# Fitting a helical minibinder to an ABC transporter related protein

How does a small protein grip a surface where oily side chains lie right beside charged ones? It must cover the nonpolar patches while leaving each polar group either a partner or access to water. That is the problem this site on a bacterial ABC transporter related protein poses for a 68-residue minibinder.

Target sequence: MSAILETHGLGVAIGGVRILSDVSLSVRRGEIMAVLGPNGAGKTTLFNLLTGLRRPSAGRIVLNGTDITGAPVFRRARLGLVRSFQITSLFPSLTVLENARLAAQVHLGGSLALWRRVRPTDAAVAMARAALETVGIAEYADEPAGSLSHGAKRKLEVALAIVGKPAVLLLDEPTAGMSAEDVPELTEVIRRVRDRHGTTILLVEHRMDVAIGLADRMAVMHHGTLLACDTPDAVMADPLVQSAYLGEAL

Starting binder: SREEARFSILPMMPFVEVSLAEGKHVKAAEKMLQKAQQIARENGLSEEFKDELDGLSVFLEEVKRRQQ

Structure prediction before any mutation:
């Protein structure tokens, strides 16, 4: 299996405090990898570095063979590395379909191309409908996005991120705030995106049961370093991982 | 935090741009632009996003003028 997303000695210091040190991670094509660890382990910082929201102090990030370490957020999205958005960035009064169509149009037309005529709306509609069908909310296409249940809003967030069929999808705590009864449906959506599109997925999750049930491998972070990266069974049996979690809640 | 604010602002700008380019949802686009500007001011990001937000403001006013 070939790696599609890699970090090589990735590090960052903020105000002289080292937040990440020597993080080398390899995500395989078509893999679902969960990033785990105690609060303060560096998970969010890792995602901010991968997305381009923060510049690393050391190391490199490679996407599909291309060094993207210095690339801005928009360039990484064009190269196929997309992070799901918080729902607060949507137009809540517009329909589910129109929000998804706008996301597709952004993918087709490029951002900040003022006064340029945006390319065909019918292609963007087709992309939007396909994304909504994949996440299982096509039946809500004509409803206002703001009227969706909490679980359906999470599915819409995924639909907006996958509309352009990214090579790598980053999900930041996708089940956060969901009741236990709603979680299986969202995890099945995530699995479907990988299975149907071949999408590589890297997700931050606090819920160990979700990570164990969904991920092909788990990457455990502790004090800004990568402690382990292996199958769920191997990670859960690792004495170093067990030691790192003793006395801390997950 | 500044990273969270940046993450909120970044997706707003292309949604506004596309809406204005199509001449659709102009009132919603105006509200979203105002929200992005407010988030930028409140988080010390106004200079970082100045060119983009000012450009969208000019574009918004042009579209509003055309639709009168």
């Amino acid at each position: 299996m070939s790696a599609i997303l890699e970090t090589h000695g990735l590090g960052v210091a903020i105000g002289g405090v080292r937040i990440l040190s020597d993080v080398s991670l390899s995500v395989r094509r078509g893999e679902i990898m969960a990033v785990l660890g105690p609060n303060g382990a560096g998970k969010t910082t890792l995602f901010n570095l991968l997305t381009g929201l923060r510049r690393p102090s050391a190391g490199r990030i490679v996407l599909n063979g291309t060094d993207i370490t210095g690339a801005p957020v928009f360039r990484r999205a064009r190269l196929g590395l997309v992070r799901s958005f918080q729902i607060t960035s949507l137009f809540p009064s517009l329909t589910v379909l129109e929000n998804a169509r706008l996301a597709a149009q952004v993918h087709l037309g490029g951002s900040l191309a003022l006064w340029r005529r945006v390319r065909p709306t019918d292609a963007a509609v087709a992309m939007a409908r396909a994304a909504l069908e994949t996440v299982g909310i096509a039946e809500y296409a004509d409803e206002p996005a703001g009227s969706l249940s909490h679980g359906a809003k999470r599915k819409l967030e995924v639909a907006l991120a996958i509309v352009g069929k990214p090579a790598v999808l980053l999900l930041d705590e996708p089940t956060a705030g969901m009741s236990a009864e709603d979680v299986p449906e969202l995890t099945e959506v995530i699995r479907r995106v990988r299975d149907r599109h071949g999408t590589t997925i890297l997700l931050v999750e606090h819920r160990m049961d979700v990570a164990i049930g969904l991920a092909d491998r788990m990457a455990v972070m502790h004090h800004g370093t990568l402690l382990a990266c292996d199958t769920p069974d191997a990670v859960m049996a690792d004495p170093l991982v067990q030691s790192a979690y003793l006395g801390e809640a997950l | 935090s500044r990273e969270e604010a940046r993450f909120s602002i970044l997706p707003m700008m292309p949604f506004v741009e596309v809406s204005l380019a199509e001449g659709k949802h102009v009132k919603a686009a105006e509200k979203m632009l105002q929200k992005a500007q407010q988030i930028a001011r409140e988080n010390g990001l106004s200079e970082e996003f100045k060119d983009e937000l000012d450009g969208l403001s000019v574009f918004l006013e042009e579209v509003k003028r055309r639709q009168q």

The binder's first helix supplies most of the contacts, running from the target's Leu53 and Arg54, past Phe85 and Phe91, to Arg101. All structures and outcomes here come from computer predictions of the interface, not from measurements. Each candidate is made from the current lead and compared with it, beginning with the starting binder.

## 1. His25→Phe

The binder's His25, in the loop after helix 1, rests against target Leu94 and Glu98 and hydrogen-bonds to the latter. Can a nonpolar ring take its place?

Prediction: The candidate is predicted to bind far worse, and it cannot be placed reliably on the target. Phenylalanine lacks the ring nitrogens, so losing the hydrogen bond is a likely cause.

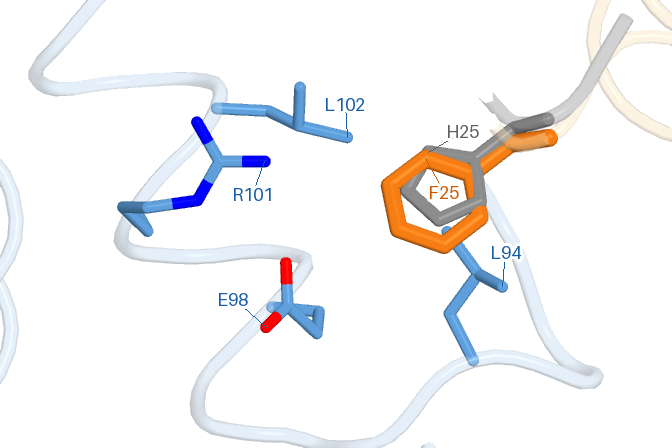
His25→Phe, with the old side chain in gray, the new in orange, and target Leu94, Glu98, Arg101 and Leu102 in blue. Each close-up shows one of several predicted models, with close polar atoms joined by dashes; the description keeps to bonds found in a majority of the models.

## 2. Glu22→Gln

On binder helix 1, Glu22 forms a salt bridge with target Arg101 and touches Val118, but also lies near the target's negative Glu98. What does removing its charge do?

Prediction: Far worse binding is expected, with no dependable bound arrangement. The attraction to Arg101 probably outweighs any repulsion from Glu98.

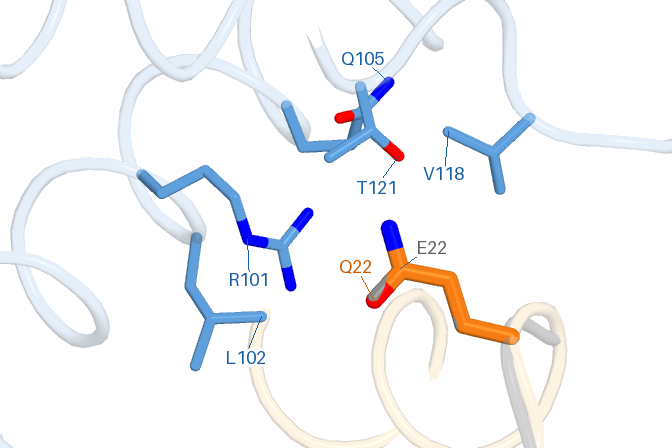
Glu22→Gln, laid onto the earlier design's pose, near target Arg101, Gln105 and Val118.

## 3. Leu56→Glu

Leu56, on binder helix 3, only grazes target Leu114. Does an acid here make a difference?

Prediction: Modelled binding is about the same, so the current lead stays. Glu56 finds no lasting partner, and binder Arg6 and Glu17 lose their packing with target Leu53 and Leu114, respectively. These contacts seem to contribute little.

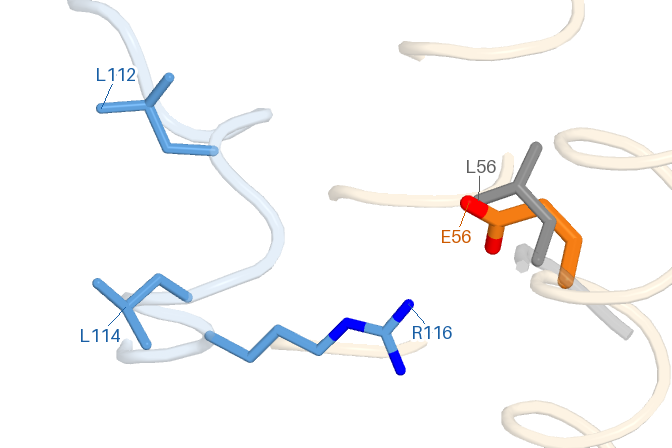
Leu56→Glu beside target Leu112, Leu114 and Arg116.

## 4. Glu48→Tyr

The binder's Glu48, also on helix 3, has no consistent contact with the target. What happens with a large aromatic side chain?

Prediction: Computed binding hardly changes, and the substitution is not kept. Tyrosine makes no regular contact either, presumably because the target is out of reach.

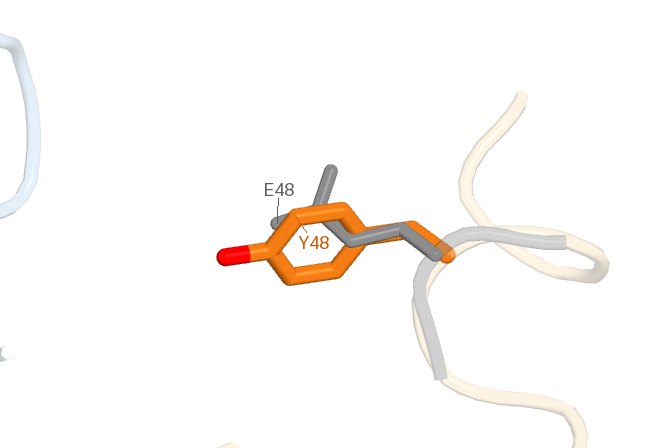
Glu48→Tyr, with no target residue close enough to draw.

## 5. His25→Leu

Binder His25 touches both the nonpolar Leu94 and the acidic Glu98 of the target. How does leucine, a natural partner for another leucine, fare?

Prediction: This candidate is predicted to bind much worse, and its position on the target is uncertain. Hydrophobic bulk apparently cannot replace what histidine offers Glu98.

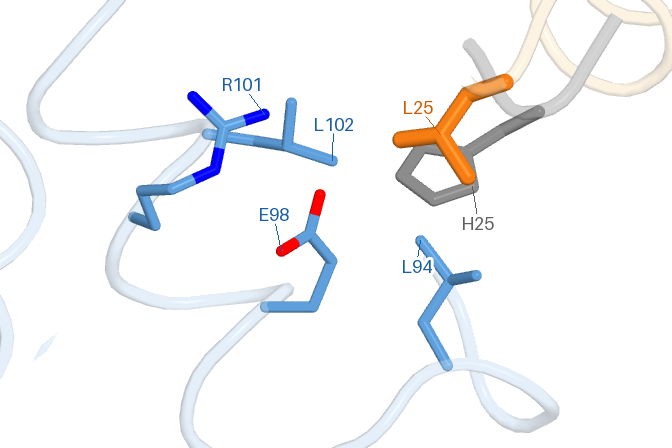
His25→Leu among target Leu94, Glu98, Arg101 and Leu102.

## 6. Met32→Leu

From binder helix 2, Met32 leans on target Phe91. What follows when this flexible chain becomes shorter and branched?

Prediction: The candidate is predicted to bind better and becomes the current lead, carrying Leu32 forward. Leucine keeps Phe91 and adds target Leu90, which binder Phe15 now touches too. Elsewhere, binder Glu4 gains a salt bridge to target Arg83 while nearing the like-charged Asp172, and binder Pro11 leaves target Ser89. Leucine plausibly fits the nonpolar patch more snugly, with less flexibility to give up.

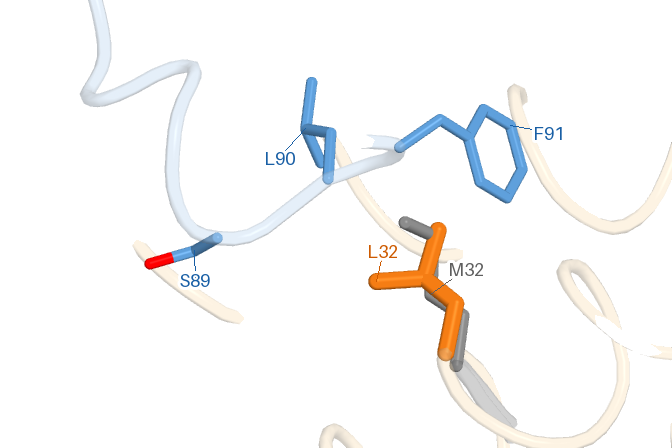
Met32→Leu beside target Ser89, Leu90 and Phe91.

## 7. Ser19→Thr

Ser19, on binder helix 1, brushes target Phe91 and Leu102. Does an added methyl group matter?

Prediction: Expected binding stays level, and the current lead is retained. Threonine touches the same residues just as lightly. Binder Val18 gains contact with target Val118, while binder Arg6 leaves target Leu53 and binder Glu4 leaves target Arg83 and Asp172. The Glu4 salt bridge therefore looks dispensable.

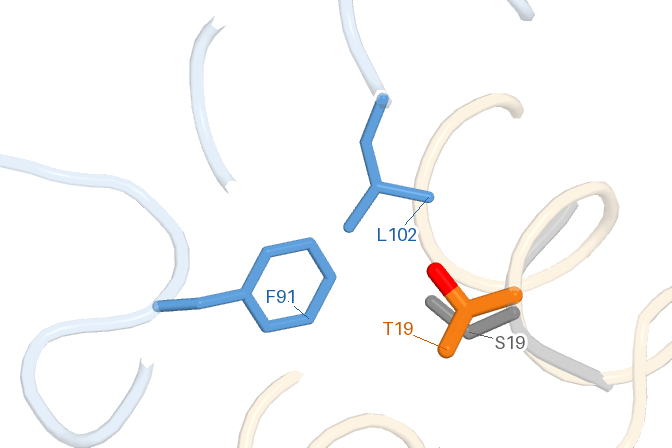
Ser19→Thr near target Phe91 and Leu102.

## 8. Lys35→Gln

Lys35, on binder helix 2, makes glancing contact with target Ser89. How does a shorter, neutral amide compare?

Prediction: The candidate is predicted to bind worse. Gln35 has no persistent contact, binder Phe15 loses target Phe85, and the binder's Glu4 contacts disappear. Looser aromatic packing may be responsible, though that would be an indirect effect.

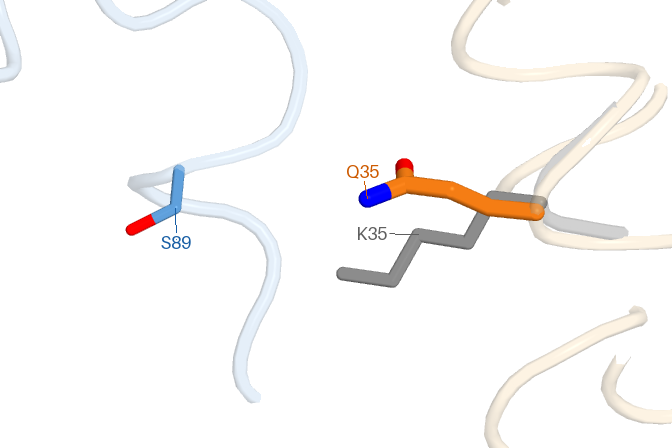
Lys35→Gln next to target Ser89.

## 9. Glu17→Arg

Glu17, on binder helix 1, lies against target Leu114 and hydrogen-bonds to its backbone. What does reversing the charge bring?

Prediction: Worse binding is predicted, despite new contacts. Arg17 touches target Leu112 and Leu114, while binder Ala21, Glu22 and Lys24 engage target Val118, Pro120 and Glu98, respectively. The hydrogen bond to Leu114 is gone, as are the binder's Glu4 contacts. Arginine's side chain cannot accept a backbone hydrogen bond as glutamate can, which may explain the cost.

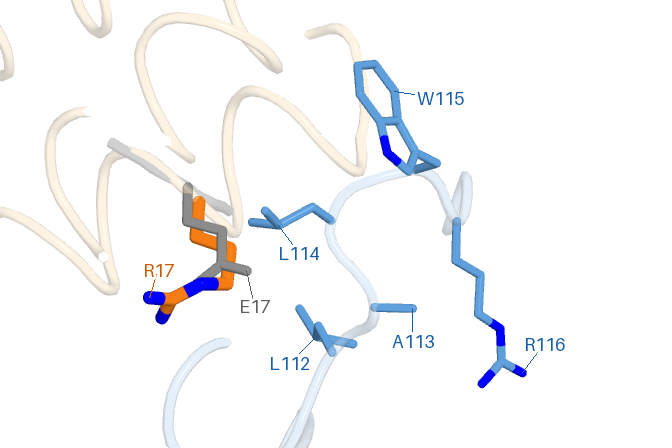
Glu17→Arg alongside target Leu112, Leu114, Trp115 and Arg116.

## 10. His25→Met

Could flexible methionine stand in for binder His25 against target Leu94 and Glu98?

Prediction: Computed binding is far worse, and no trustworthy complex emerges. Methionine can adapt its shape but cannot donate a hydrogen bond to Glu98, which is probably what matters.

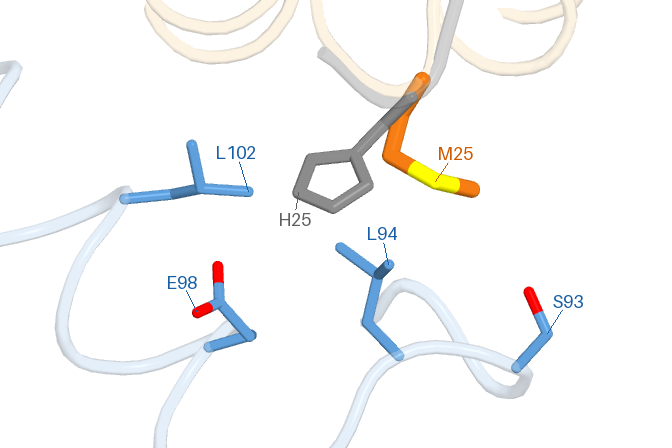
His25→Met with target Ser93, Leu94, Glu98 and Leu102.

## 11. Met12→Ser

In the current lead, Met12 on helix 1 sits against target Ser89. Does a small hydroxyl side chain suit this polar neighbor?

Prediction: The candidate is predicted to bind worse. Ser12 scarcely reaches Ser89, binder Arg6 loses target Leu53, and the binder's Glu4 contacts vanish again. Methionine's length likely covers surface that serine leaves open.

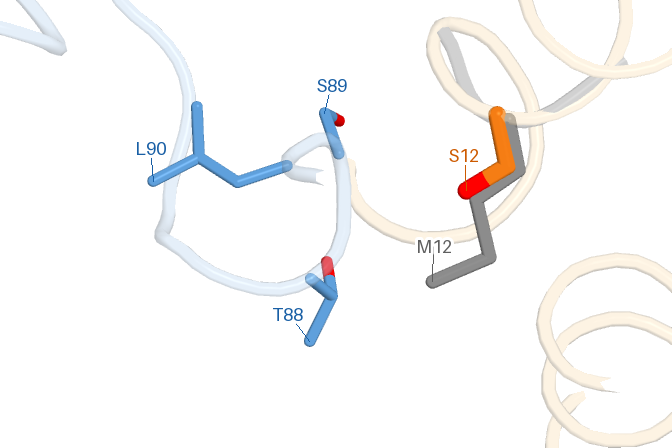
Met12→Ser near target Thr88, Ser89 and Leu90.

## 12. His25→Ala

The ring of binder His25 spans target Leu94 and Glu98. What if only a methyl group remains?

Prediction: Much worse binding is expected, with no clear placement on the target. Alanine is unlikely to crowd anything, so the penalty seems to come from missing interactions.

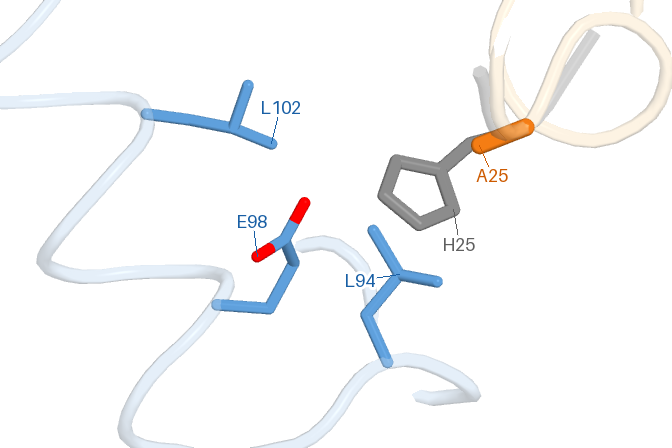
His25→Ala facing target Leu94, Glu98 and Leu102.

## 13. Glu52→Lys

Glu52, on binder helix 3, holds no regular contact with the target. Does the sign of its charge matter?

Prediction: This candidate is predicted to bind far worse. Lys52 has no stable partner either, while binder Phe7 loses target Thr51 and the binder's Glu4 contacts drop out. These changes do not explain so large an effect; longer-range electrostatics or a shift within the binder might contribute.

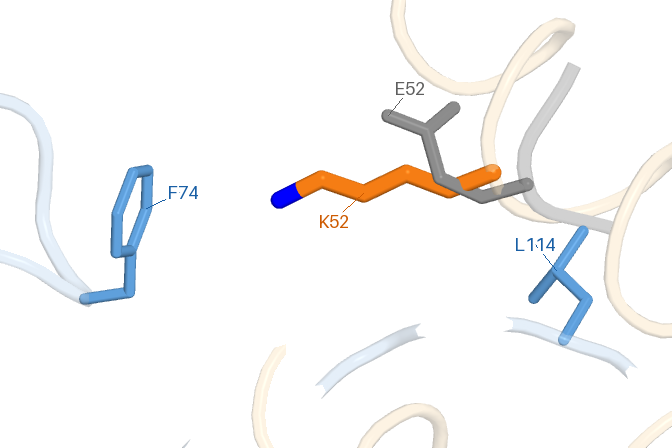
Glu52→Lys with target Phe74 and Leu114.

## 14. His25→Ser

Binder His25 combines a hydrogen bond to target Glu98 with packing against Leu94. Can serine, another hydrogen-bond donor, do the job?

Prediction: Modelled binding is far worse, and the bound geometry is unresolved. Together with phenylalanine, leucine, methionine and alanine, this suggests that the position needs both reach and polarity.

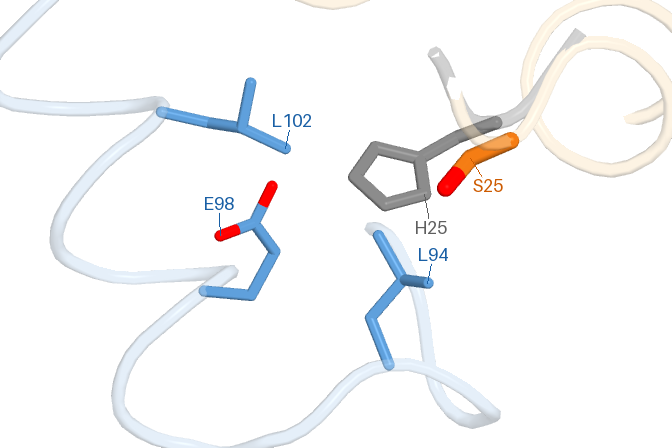
His25→Ser beside target Leu94, Glu98 and Leu102.

## 15. Pro11→Val

Pro11 lies within binder helix 1 and contacts target Phe85. What changes with valine, a nonpolar residue of similar size?

Prediction: The candidate is predicted to bind far better and becomes the current lead, with Val11 joining Leu32. Valine still meets Phe85, and binder Phe7 loses target Ser84, so the contacts do not account for the gain. Valine restores the backbone NH that proline lacks, which may steady the helix.

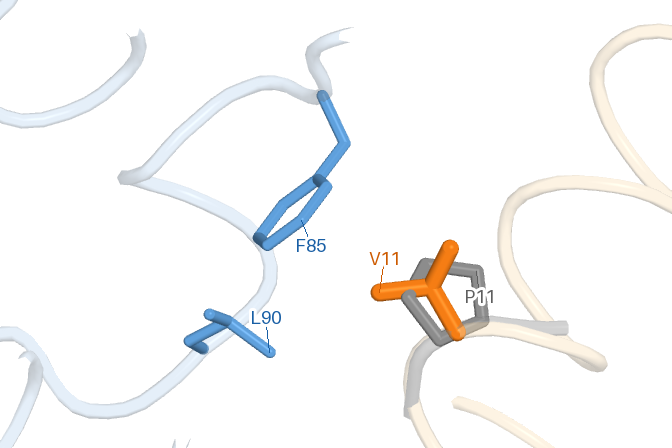
Pro11→Val next to target Phe85 and Leu90.

## 16. Lys35→Gln

With Val11 in place, binder Lys35 hydrogen-bonds to the backbone of target Thr88. How does glutamine fare in this setting?

Prediction: Expected binding is about the same, so lysine stays. Gln35 gives up that bond and only skims target Ser89. The same substitution is unfavorable in candidate 8, so its effect appears to depend on the surrounding design.

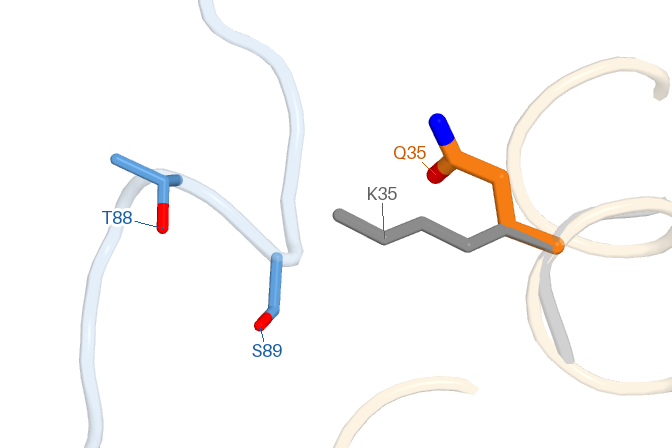
Lys35→Gln near target Thr88 and Ser89.

## What the predictions favor

The best design overall is candidate 15, Pro11→Val/Met32→Leu. It is predicted to bind far better than the starting binder, with a confidently modelled interface.

Final binder: SREEARFSILVMMPFVEVSLAEGKHVKAAEKLLQKAQQIARENGLSEEFKDELDGLSVFLEEVKRRQQ

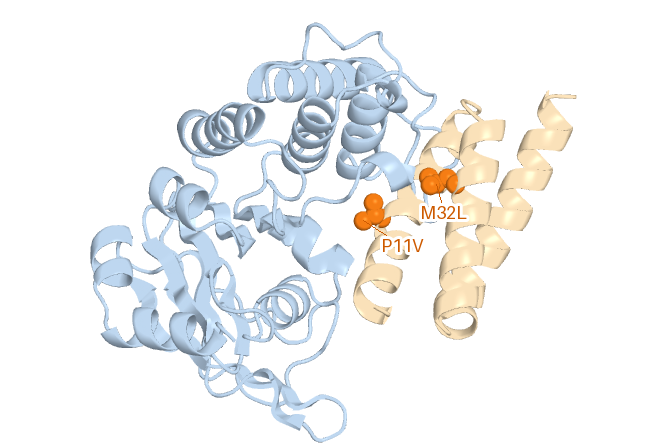
The whole final complex, with the target in pale blue, the binder in pale orange, and the side chains of Pro11→Val/Met32→Leu as orange spheres.

The predictions favor a nonpolar face built mainly on helix 1. Binder Phe7 covers target Leu53, Val73 and Phe85, while binder Phe15 nestles among target Phe85, Leu90, Phe91 and Leu102, although neither binder position is varied here. Around them, the binder does better in the models with valine than proline at 11, leucine than methionine at 32, and a long methionine than a short serine at 12.

Beside this face, the predictions favor specific polar partners: the binder's His25 for target Glu98, and its negative Glu22 for target Arg101. They argue against replacing that histidine, neutralizing Glu22, or turning binder Glu17 or Glu52 positive. Lysine is the safer choice at binder position 35, while positions 19, 48 and 56 tolerate the substitutions tried without a predicted gain.